The target is a RidA family protein from Actinomycetes, and the binder is a 92-residue minibinder. Nobody has measured binding for anything in this handout: every structure and every outcome is computed, so read each effect as a prediction.

Target sequence: MRAKFDHSGAPSPCQPLPPLPLGPYSPTVTAGGFVFVSAQAGVDPVTGEVPSGGFDQECKQAFVNLLQAVASAGASARDVVKATVLFSDAEDFPTVNAVFAEFFPDHPPARTAAVVQLMGDKRIAVDAIAVASGDATT
Starting design, our first working design: GSDYLDDFNSEEGQREIAEKAREVLEDQGIDASNVDLLKPQRRRGLLAVWEFRDGDDSYTLTALPIDGPRLILFSIHNLNDKSAIFVKVRRR

Computed backbone of the complex, before any changes:
Amino acid sequence: MRAKFDHSGAPSPCQPLPPLPLGPYSPTVTAGGFVFVSAQAGVDPVTGEVPSGGFDQECKQAFVNLLQAVASAGASARDVVKATVLFSDAEDFPTVNAVFAEFFPDHPPARTAAVVQLMGDKRIAVDAIAVASGDATT
Amino acid sequence: GSDYLDDFNSEEGQREIAEKAREVLEDQGIDASNVDLLKPQRRRGLLAVWEFRDGDDSYTLTALPIDGPRLILFSIHNLNDKSAIFVKVRRR
Repeated sequence: MRAKFDHSGAPSPCQPLPPLPLGPYSPTVTAGGFVFVSAQAGVDPVTGEVPSGGFDQECKQAFVNLLQAVASAGASARDVVKATVLFSDAEDFPTVNAVFAEFFPDHPPARTAAVVQLMGDKRIAVDAIAVASGDATT
Repeated sequence: GSDYLDDFNSEEGQREIAEKAREVLEDQGIDASNVDLLKPQRRRGLLAVWEFRDGDDSYTLTALPIDGPRLILFSIHNLNDKSAIFVKVRRR
């Protein structure tokens, strides 16, 4: 999917990144100086499908989607203080750890990691809590 | 949030990101001549997104800072074969 421009030649303002969650929940909620980010699956945000190339690609995609959601709320990876990583196969834990370290290299958040049954063909879901950027004035 | 959002959105920051994006696309063999890398189609906070074509393939390129001003994660999706490439690039 791509941004639409009007026929006057002027670009439209930035559009939200698709796809948005299609359930009875918000992708992010900001409250009490924190951003709460709904779990992100390892799917291409344009197509909704898991990328080809196996679990490490799906895993990376999930963390990219997580940080995109964090960024949409005006925060960054450094603002993330808690992450929850849910994945379906215990043998994937070394891959989860390697990808986690890639996305949180210096100041890793507090973490819950658990093996659970996930919906559909998904093998990973990640959520996060971040400190809200700019809320230091509230 | 901090001064690196201002840097990411500055003219100099945008030129640097565009230069890195071109290098990443070229390293992957993707022709970026049909996309204006200085003008992402979408920008939301720290996220920049480009959509473009190279021949019959459609691509989405995303730039996301992941270590303040120091590292950018580029994501390249080929919408035809569903492949994804993730490249970390040092800005500074």

The starting design is modelled with its four strands, and the loops beside them, against the target. On strand 4, the binder's F86 lies over the target's K60, Q61 and V64, A84 sits against the target's P51, and K82 pairs with the target's E49. On strand 3, L73 reaches the target's V64 and F103, while H77 meets D44 and Q61. On strand 2, L64 touches the target's L67, and D67 forms a salt bridge with R78. Nearer the start of the chain, R42, R44, L47 and V49 cover parts of the target's Q15, L17, Q68 and S72, and E51 pairs with the target's R2.

Each variant below starts from the working design of the moment. Try to guess each answer before you read it.

### Variant 1: E51D/K82D

Q: Could you say whether the binder attaches to the target better than before after E51D/K82D, one mutation on strand 1 and one on strand 4?

A: No, it is predicted to attach far less well, so the working design stays. In that design, E51 pairs with the target's R2, and K82 pairs with the target's E49 and bonds backbone to backbone with S52. The variant has no reliable modelled pose, so its new contacts can't be read. A likely reason is charge: D82 would put a negative group where K82 met the negative E49.

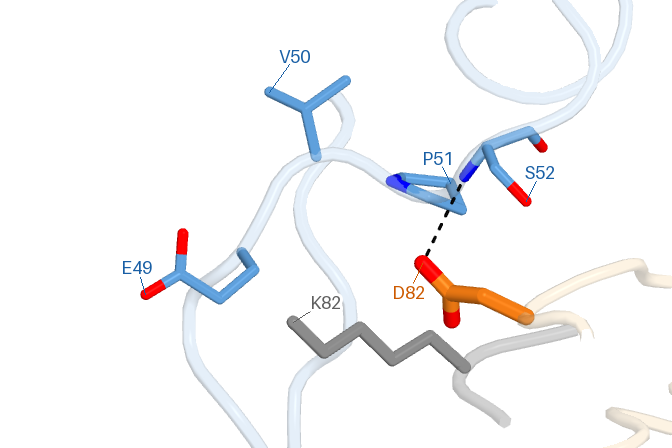
Close-up of K82D with the target's E49, V50, P51 and S52; the old side chain is gray, the new one orange and the target's residues blue. The close-ups each come from a single predicted structure, whose polar contacts are dashed; only those that persist from model to model count as bonds in the text.

### Variant 2: D67S/G68D

Q: Does D67S/G68D, at the end of strand 2 and in the loop after it, compromise binding relative to the working design?

A: Yes, it is predicted to compromise it, and the working design is kept. D67 has a salt bridge with the target's R78, though it also sits near the like-charged D106. S67 loses that salt bridge and gains a backbone bond to F103. D68 only grazes the target's P105 and D106. The lost charge pairing probably matters, but the pose also shifts, and L73 loses its contact with the target's V64.

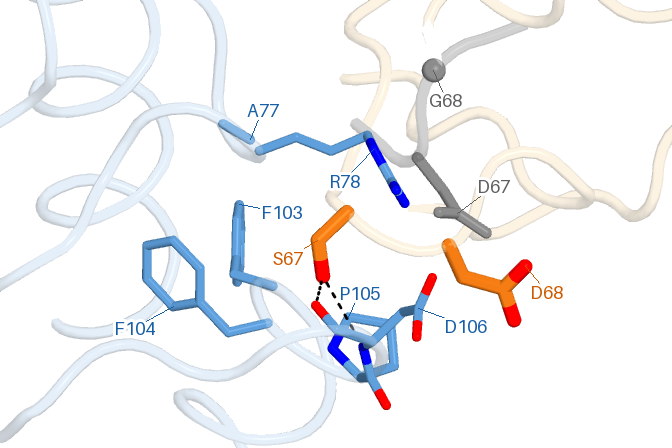
Close-up of D67S and G68D with the target's A77, R78, F103, F104, P105 and D106.

### Variant 3: R42Q/L47M/K82T/K88R

Q: What's R42Q/L47M/K82T/K88R likely to do to binding?

A: Likely diminish it, so nothing carries forward. M47 still covers the target's L17 and Q68, and R88 still rests on E102, just as K88 did. The other two positions lose more: Q42 has only slight contact with the target's C14 and Q15, and T82 has no charge to offer E49. The loss at K82 may explain much of the drop, though four mutations arrive together. A new salt bridge from the binder's R70 to the target's D106 doesn't make up for it.

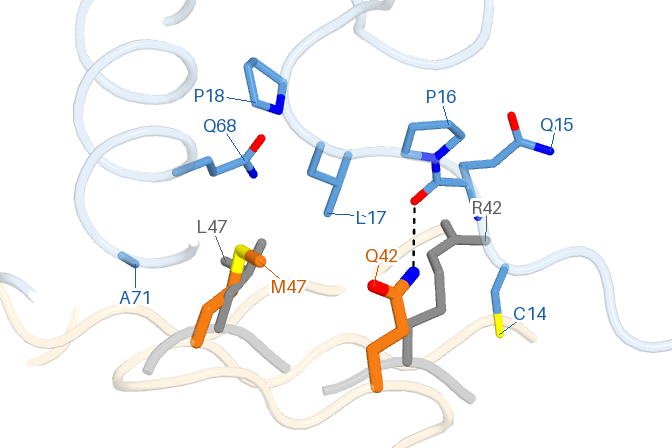
Close-up of R42Q and L47M with the target's C14, Q15, P16, L17, P18, Q68 and A71.

### Variant 4: D67P/L73I/K82L/F86M

Q: Does the binder attach to the target better than before after D67P/L73I/K82L/F86M, which touches strands 2, 3 and 4?

A: No, it is expected to attach far less well, and the working design stands. All four positions hold contacts there: D67 with the target's R78, L73 with V64 and F103, K82 with E49, and F86 with K60, Q61 and V64. The variant gives no trustworthy pose. Two charged partners disappear at once, which plausibly hurts, but the mutations can't be judged separately.

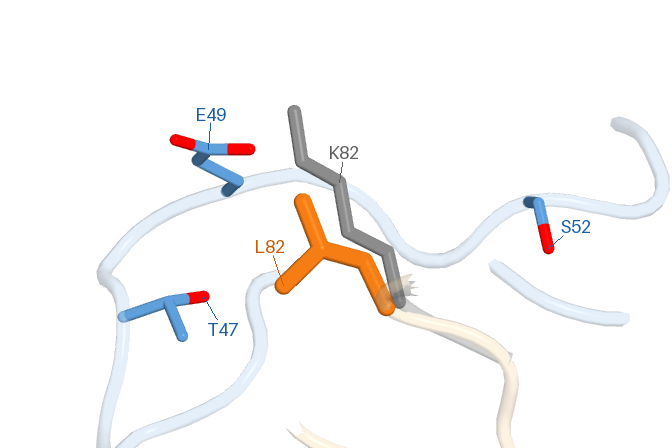
Close-up of K82L, laid onto the earlier design's pose, with the target's T47, E49 and S52.

### Variant 5: E51D/K82E

Q: Does E51D/K82E compromise binding relative to the working design?

A: Yes, the prediction is that it compromises it badly, so the working design is unchanged. This is variant 1 again with a longer acid at position 82. E82 would still set a negative charge against the target's negative E49, where K82 had an attractive pairing. Repulsion is the likely problem, although E51D comes along both times and no dependable pose is available to check.

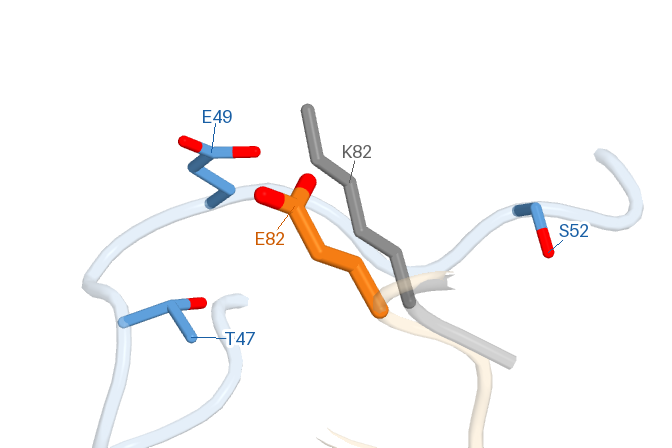
Close-up of K82E, laid onto the earlier design's pose, with the target's T47, E49 and S52.

### Variant 6: G68A/A84G

Q: What's G68A/A84G likely to do to binding, with one mutation in the loop after strand 2 and one on strand 4?

A: Likely diminish it, and by a lot, so neither mutation is kept. G68 has little contact with the target to lose. A84 has more: its side chain rests on the target's P51, and its backbone bonds to Q57. Glycine has no side chain to cover P51, which may be part of the cost. The model settles on no clear pose, so the split between the two stays open.

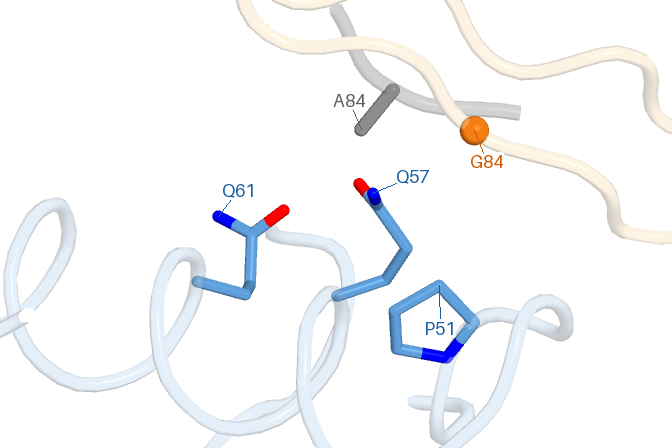
Close-up of A84G with the target's P51, Q57 and Q61.

### Variant 7: R44P/V49G

Q: Could you say whether the binder attaches to the target better than before after R44P/V49G, in the loop before strand 1 and on the strand itself?

A: Yes, it is predicted to attach far better, and this becomes the working design. P44 keeps the contact R44 had with the target's S72 and adds a backbone bond to Q68. G49 gives up V49's contact with the target's L17. The pose shifts, bringing the binder's L46 onto Q68 and L64 onto V64. Proline's stiffness may help to hold the loop in place, but the two mutations are never tried apart.

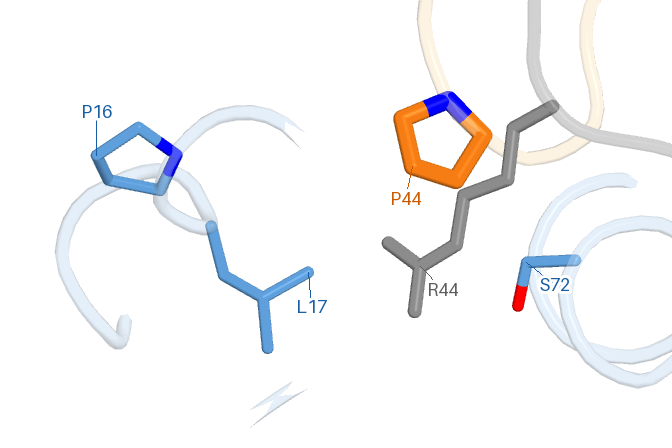
Close-up of R44P with the target's P16, L17 and S72.

### Variant 8: N34S/R42L

Q: Does N34S/R42L, both in loops, compromise binding relative to the new working design?

A: Yes, it is modelled as compromising it, so the working design stays. Neither N34 nor R42 has a steady contact with the target there, and L42 only brushes P13 and C14. The pose moves, however. The binder's Y4, L5 and F8 gain contacts with the target's A75, P16 and C14, while P44 and L46 lose Q68, and L64 loses V64. The trade looks unfavorable, perhaps because it gives up contacts in the middle of the interface.

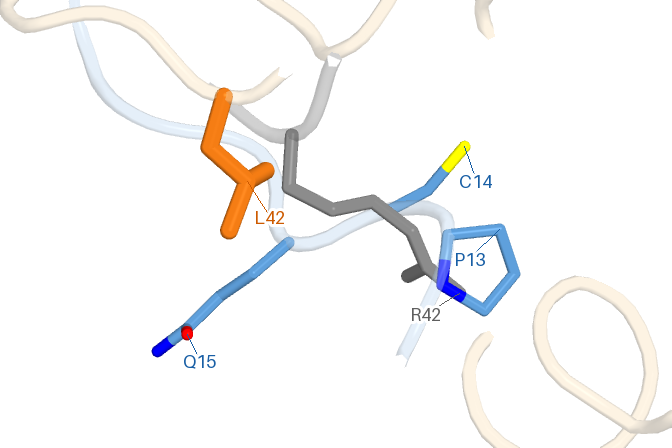
Close-up of R42L, with the old binder laid onto the new pose, and the target's P13, C14 and Q15.

### Variant 9: Y4L/L64A/S75H/K88L

Q: What's Y4L/L64A/S75H/K88L likely to do to binding?

A: Likely diminish it severely, and the working design is kept. Y4 and S75 have only slight contact with the target, and K88 rests on E102. L64 is the busiest of the four, covering the target's V64, L67 and Q68. Alanine is much smaller and would leave that greasy patch less covered, a plausible cause. With no confident pose and four mutations, it stays a guess.

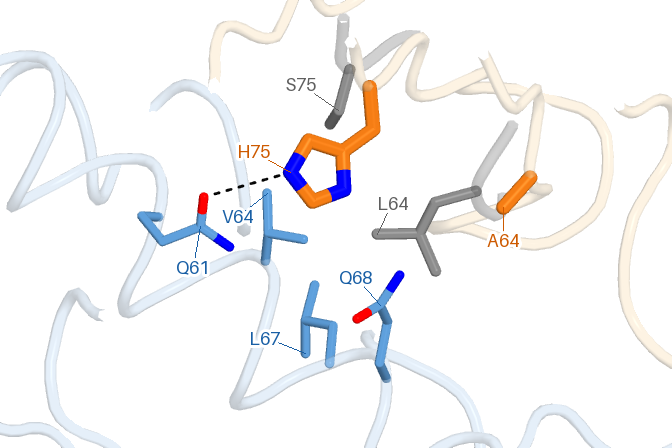
Close-up of L64A and S75H with the target's Q61, V64, L67 and Q68.

### Variant 10: A84L/F86W

Q: Does the binder attach to the target better than before after A84L/F86W, two neighboring mutations on strand 4?

A: No, it is predicted to attach far less well, so the working design holds. Here the pose can be read. L84 keeps the backbone bond to the target's Q57 but swaps P51 for Q61. W86 touches only K60, where F86 covered Q57, K60, Q61 and V64. The bulkier side chains probably don't fit the space. New bonds from H77 to the target's D44 and from K88 to E102 don't rescue the variant.

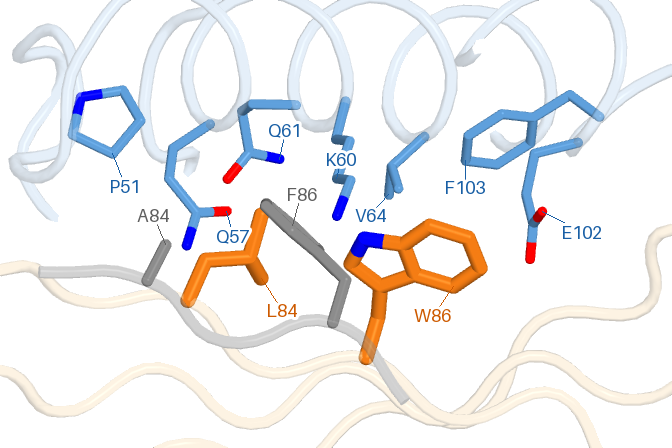
Close-up of A84L and F86W with the target's P51, Q57, K60, Q61, V64, E102 and F103.

### Variant 11: G45E/L46M/D67H/F86L

Q: Does G45E/L46M/D67H/F86L compromise binding relative to the working design?

A: Yes, it is expected to compromise it heavily, and nothing is carried forward. G45 has light contact with the target's Q68, A71 and S72, and L46 rests on Q68. D67 pairs with R78, and F86 covers four target residues. L86 would be greasy but not aromatic, and H67 would lack the negative charge that suits R78. Either loss could matter, but no reliable pose shows which does.

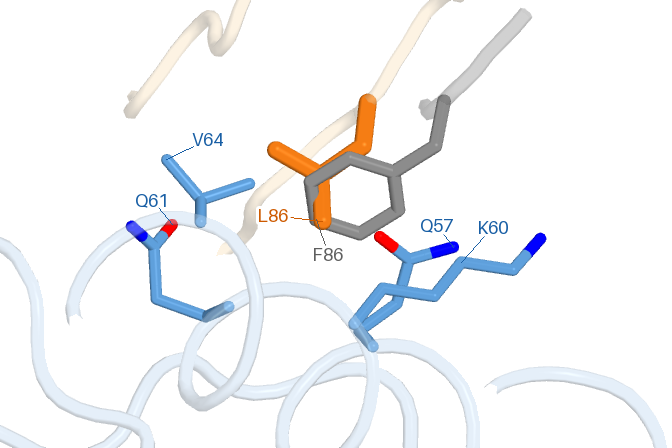
Close-up of F86L with the target's Q57, K60, Q61 and V64.

### Variant 12: L46V/I85V

Q: What's L46V/I85V likely to do to binding?

A: Likely nothing much; the prediction is about level, and the working design stays. V46 still rests on the target's Q68, as L46 did, and I85 has only a faint touch on Q57 to lose. Both swaps exchange one greasy side chain for a slightly smaller one, which fits a small effect. Elsewhere, gains by Y4 and P65 sit beside contacts lost by P44 and L64.

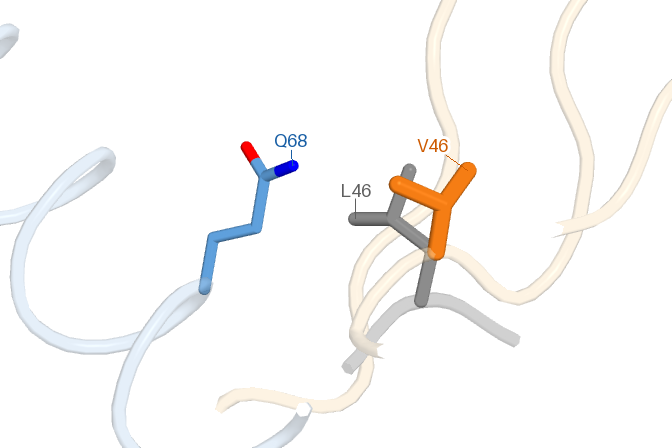
Close-up of L46V with the target's Q68.

### Variant 13: Y4W/D67R/H77F/F86R

Q: Could you say whether the binder attaches to the target better than before after Y4W/D67R/H77F/F86R?

A: No, it is predicted to attach far less well, and the working design remains. R67 would face the target's R78 with a like charge, where D67 had an opposite one. F77 can't make the side-chain hydrogen bond that H77 has with the target's Q61. R86 would bring charge to a spot where F86 meets the greasy V64. The charge clash at 67 is one likely fault among several, and the pose is too uncertain to rank them.

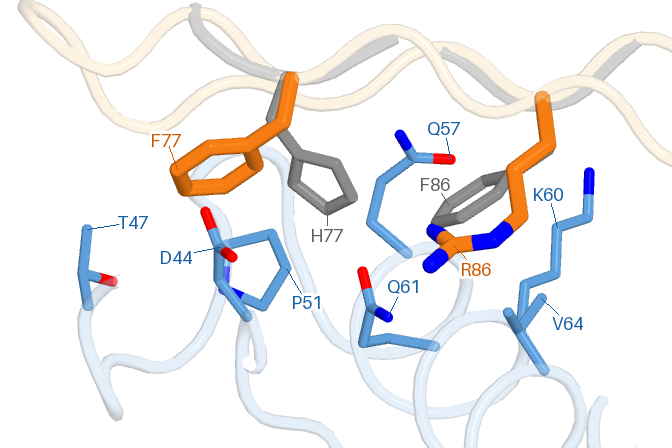
Close-up of H77F and F86R, laid onto the earlier design's pose, with the target's D44, T47, P51, Q57, K60, Q61 and V64.

### Variant 14: R43V/L64W/D67Q/F86W

Q: Does R43V/L64W/D67Q/F86W compromise binding relative to the working design?

A: Yes, the model has it compromising binding strongly, so the working design is kept. R43 barely meets the target's V46, but the other three positions carry real contacts. Q67 is polar yet uncharged, so it can't replace D67's salt bridge with R78. Tryptophan at 64 and 86 is larger than the side chain it replaces, and crowding is a reasonable suspicion. No steady pose confirms it.

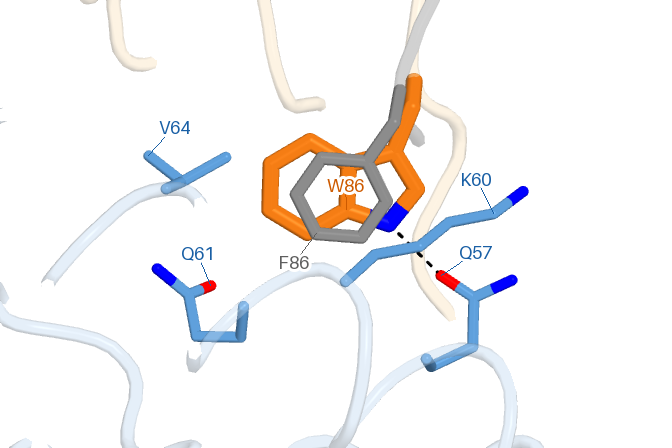
Close-up of F86W with the target's Q57, K60, Q61 and V64.

### Variant 15: P44Y/G45P/S75D/H77R

Q: What's P44Y/G45P/S75D/H77R likely to do to binding?

A: Likely diminish it by a wide margin, so the working design is unchanged. P44 bonds through its backbone to the target's Q68 and rests on S72, with G45 close by. H77 touches D44 and bonds to Q61, while S75 scarcely meets V64. Reworking two adjacent loop residues may disturb how that loop sits. The pose is unreliable, and the contacts don't settle which mutation costs most.

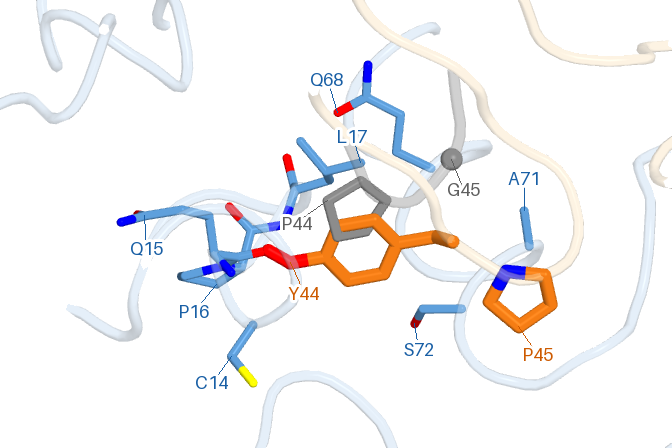
Close-up of P44Y and G45P with the target's C14, Q15, P16, L17, Q68, A71 and S72.

### Variant 16: G1S/G68P/V87A/K88F

Q: Does the binder attach to the target better than before after G1S/G68P/V87A/K88F?

A: Yes, it is predicted to attach better, and it becomes the working design. F88 keeps K88's contact with the target's E102 and adds F103, an aromatic partner that suits it. P68 now rests on the target's S76, where G68 had no steady contact, and the binder's I66 also reaches F103. S1 barely meets D135, and A87 touches nothing. The added greasy contact is the likely gain, though the mutations aren't separated.

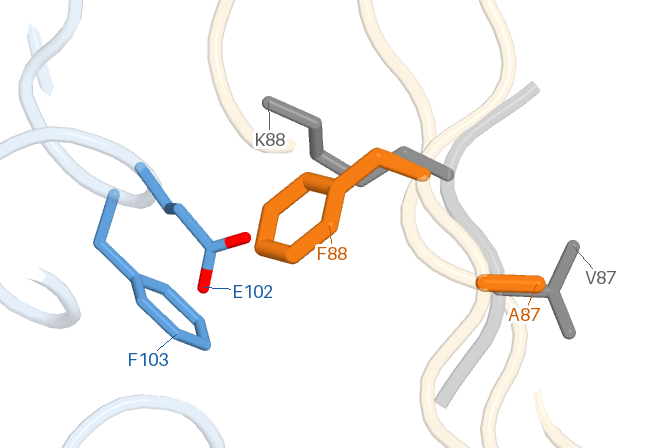
Close-up of V87A and K88F with the target's E102 and F103.

### Where the design ends up

The last working design is the overall best, and it is predicted to bind far better than the starting design. It carries R44P/V49G and G1S/G68P/V87A/K88F.

Final design: SSDYLDDFNSEEGQREIAEKAREVLEDQGIDASNVDLLKPQRRPGLLAGWEFRDGDDSYTLTALPIDPPRLILFSIHNLNDKSAIFAFVRRR

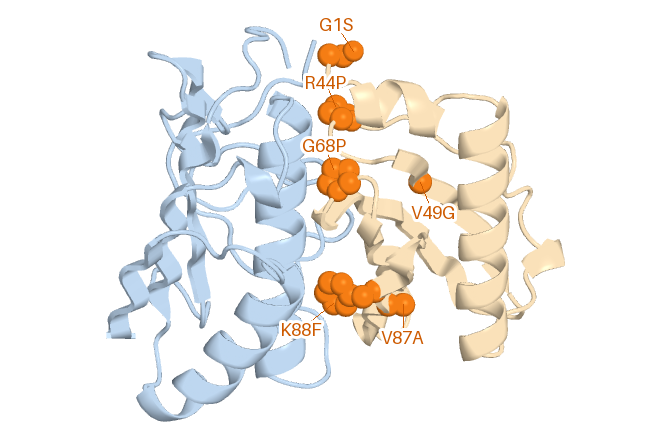
The whole final complex, with the target pale blue, the binder pale orange, and the side chains that differ from the start shown as orange spheres.

### What this target wants from a binder

The predictions favor a binder that lays strand 4 along the target's E49 to V64 stretch. Position 82 wants a positive side chain facing the target's E49; acids, threonine and leucine all come out worse there, always alongside other mutations. Position 84 wants something small, since both glycine and leucine appear in much weaker variants. Position 86 wants phenylalanine: methionine, leucine, tryptophan and arginine all sit in variants that fall far behind.

Position 67 favors a negative charge to pair with the target's R78, as all five replacements appear in weaker variants. Leucine at 64 and histidine at 77 are also best left alone on this evidence. Position 46 seems to tolerate valine. At 88, an aromatic side chain near the target's F103 looks promising, while leucine and arginine there come in losing combinations. Proline at 44 and at 68 appears in the variants that improve, though its own share is unproven.

Above all, avoid placing negative charge near the target's E49, positive charge near its R78, or bulk and charge where F86 lies.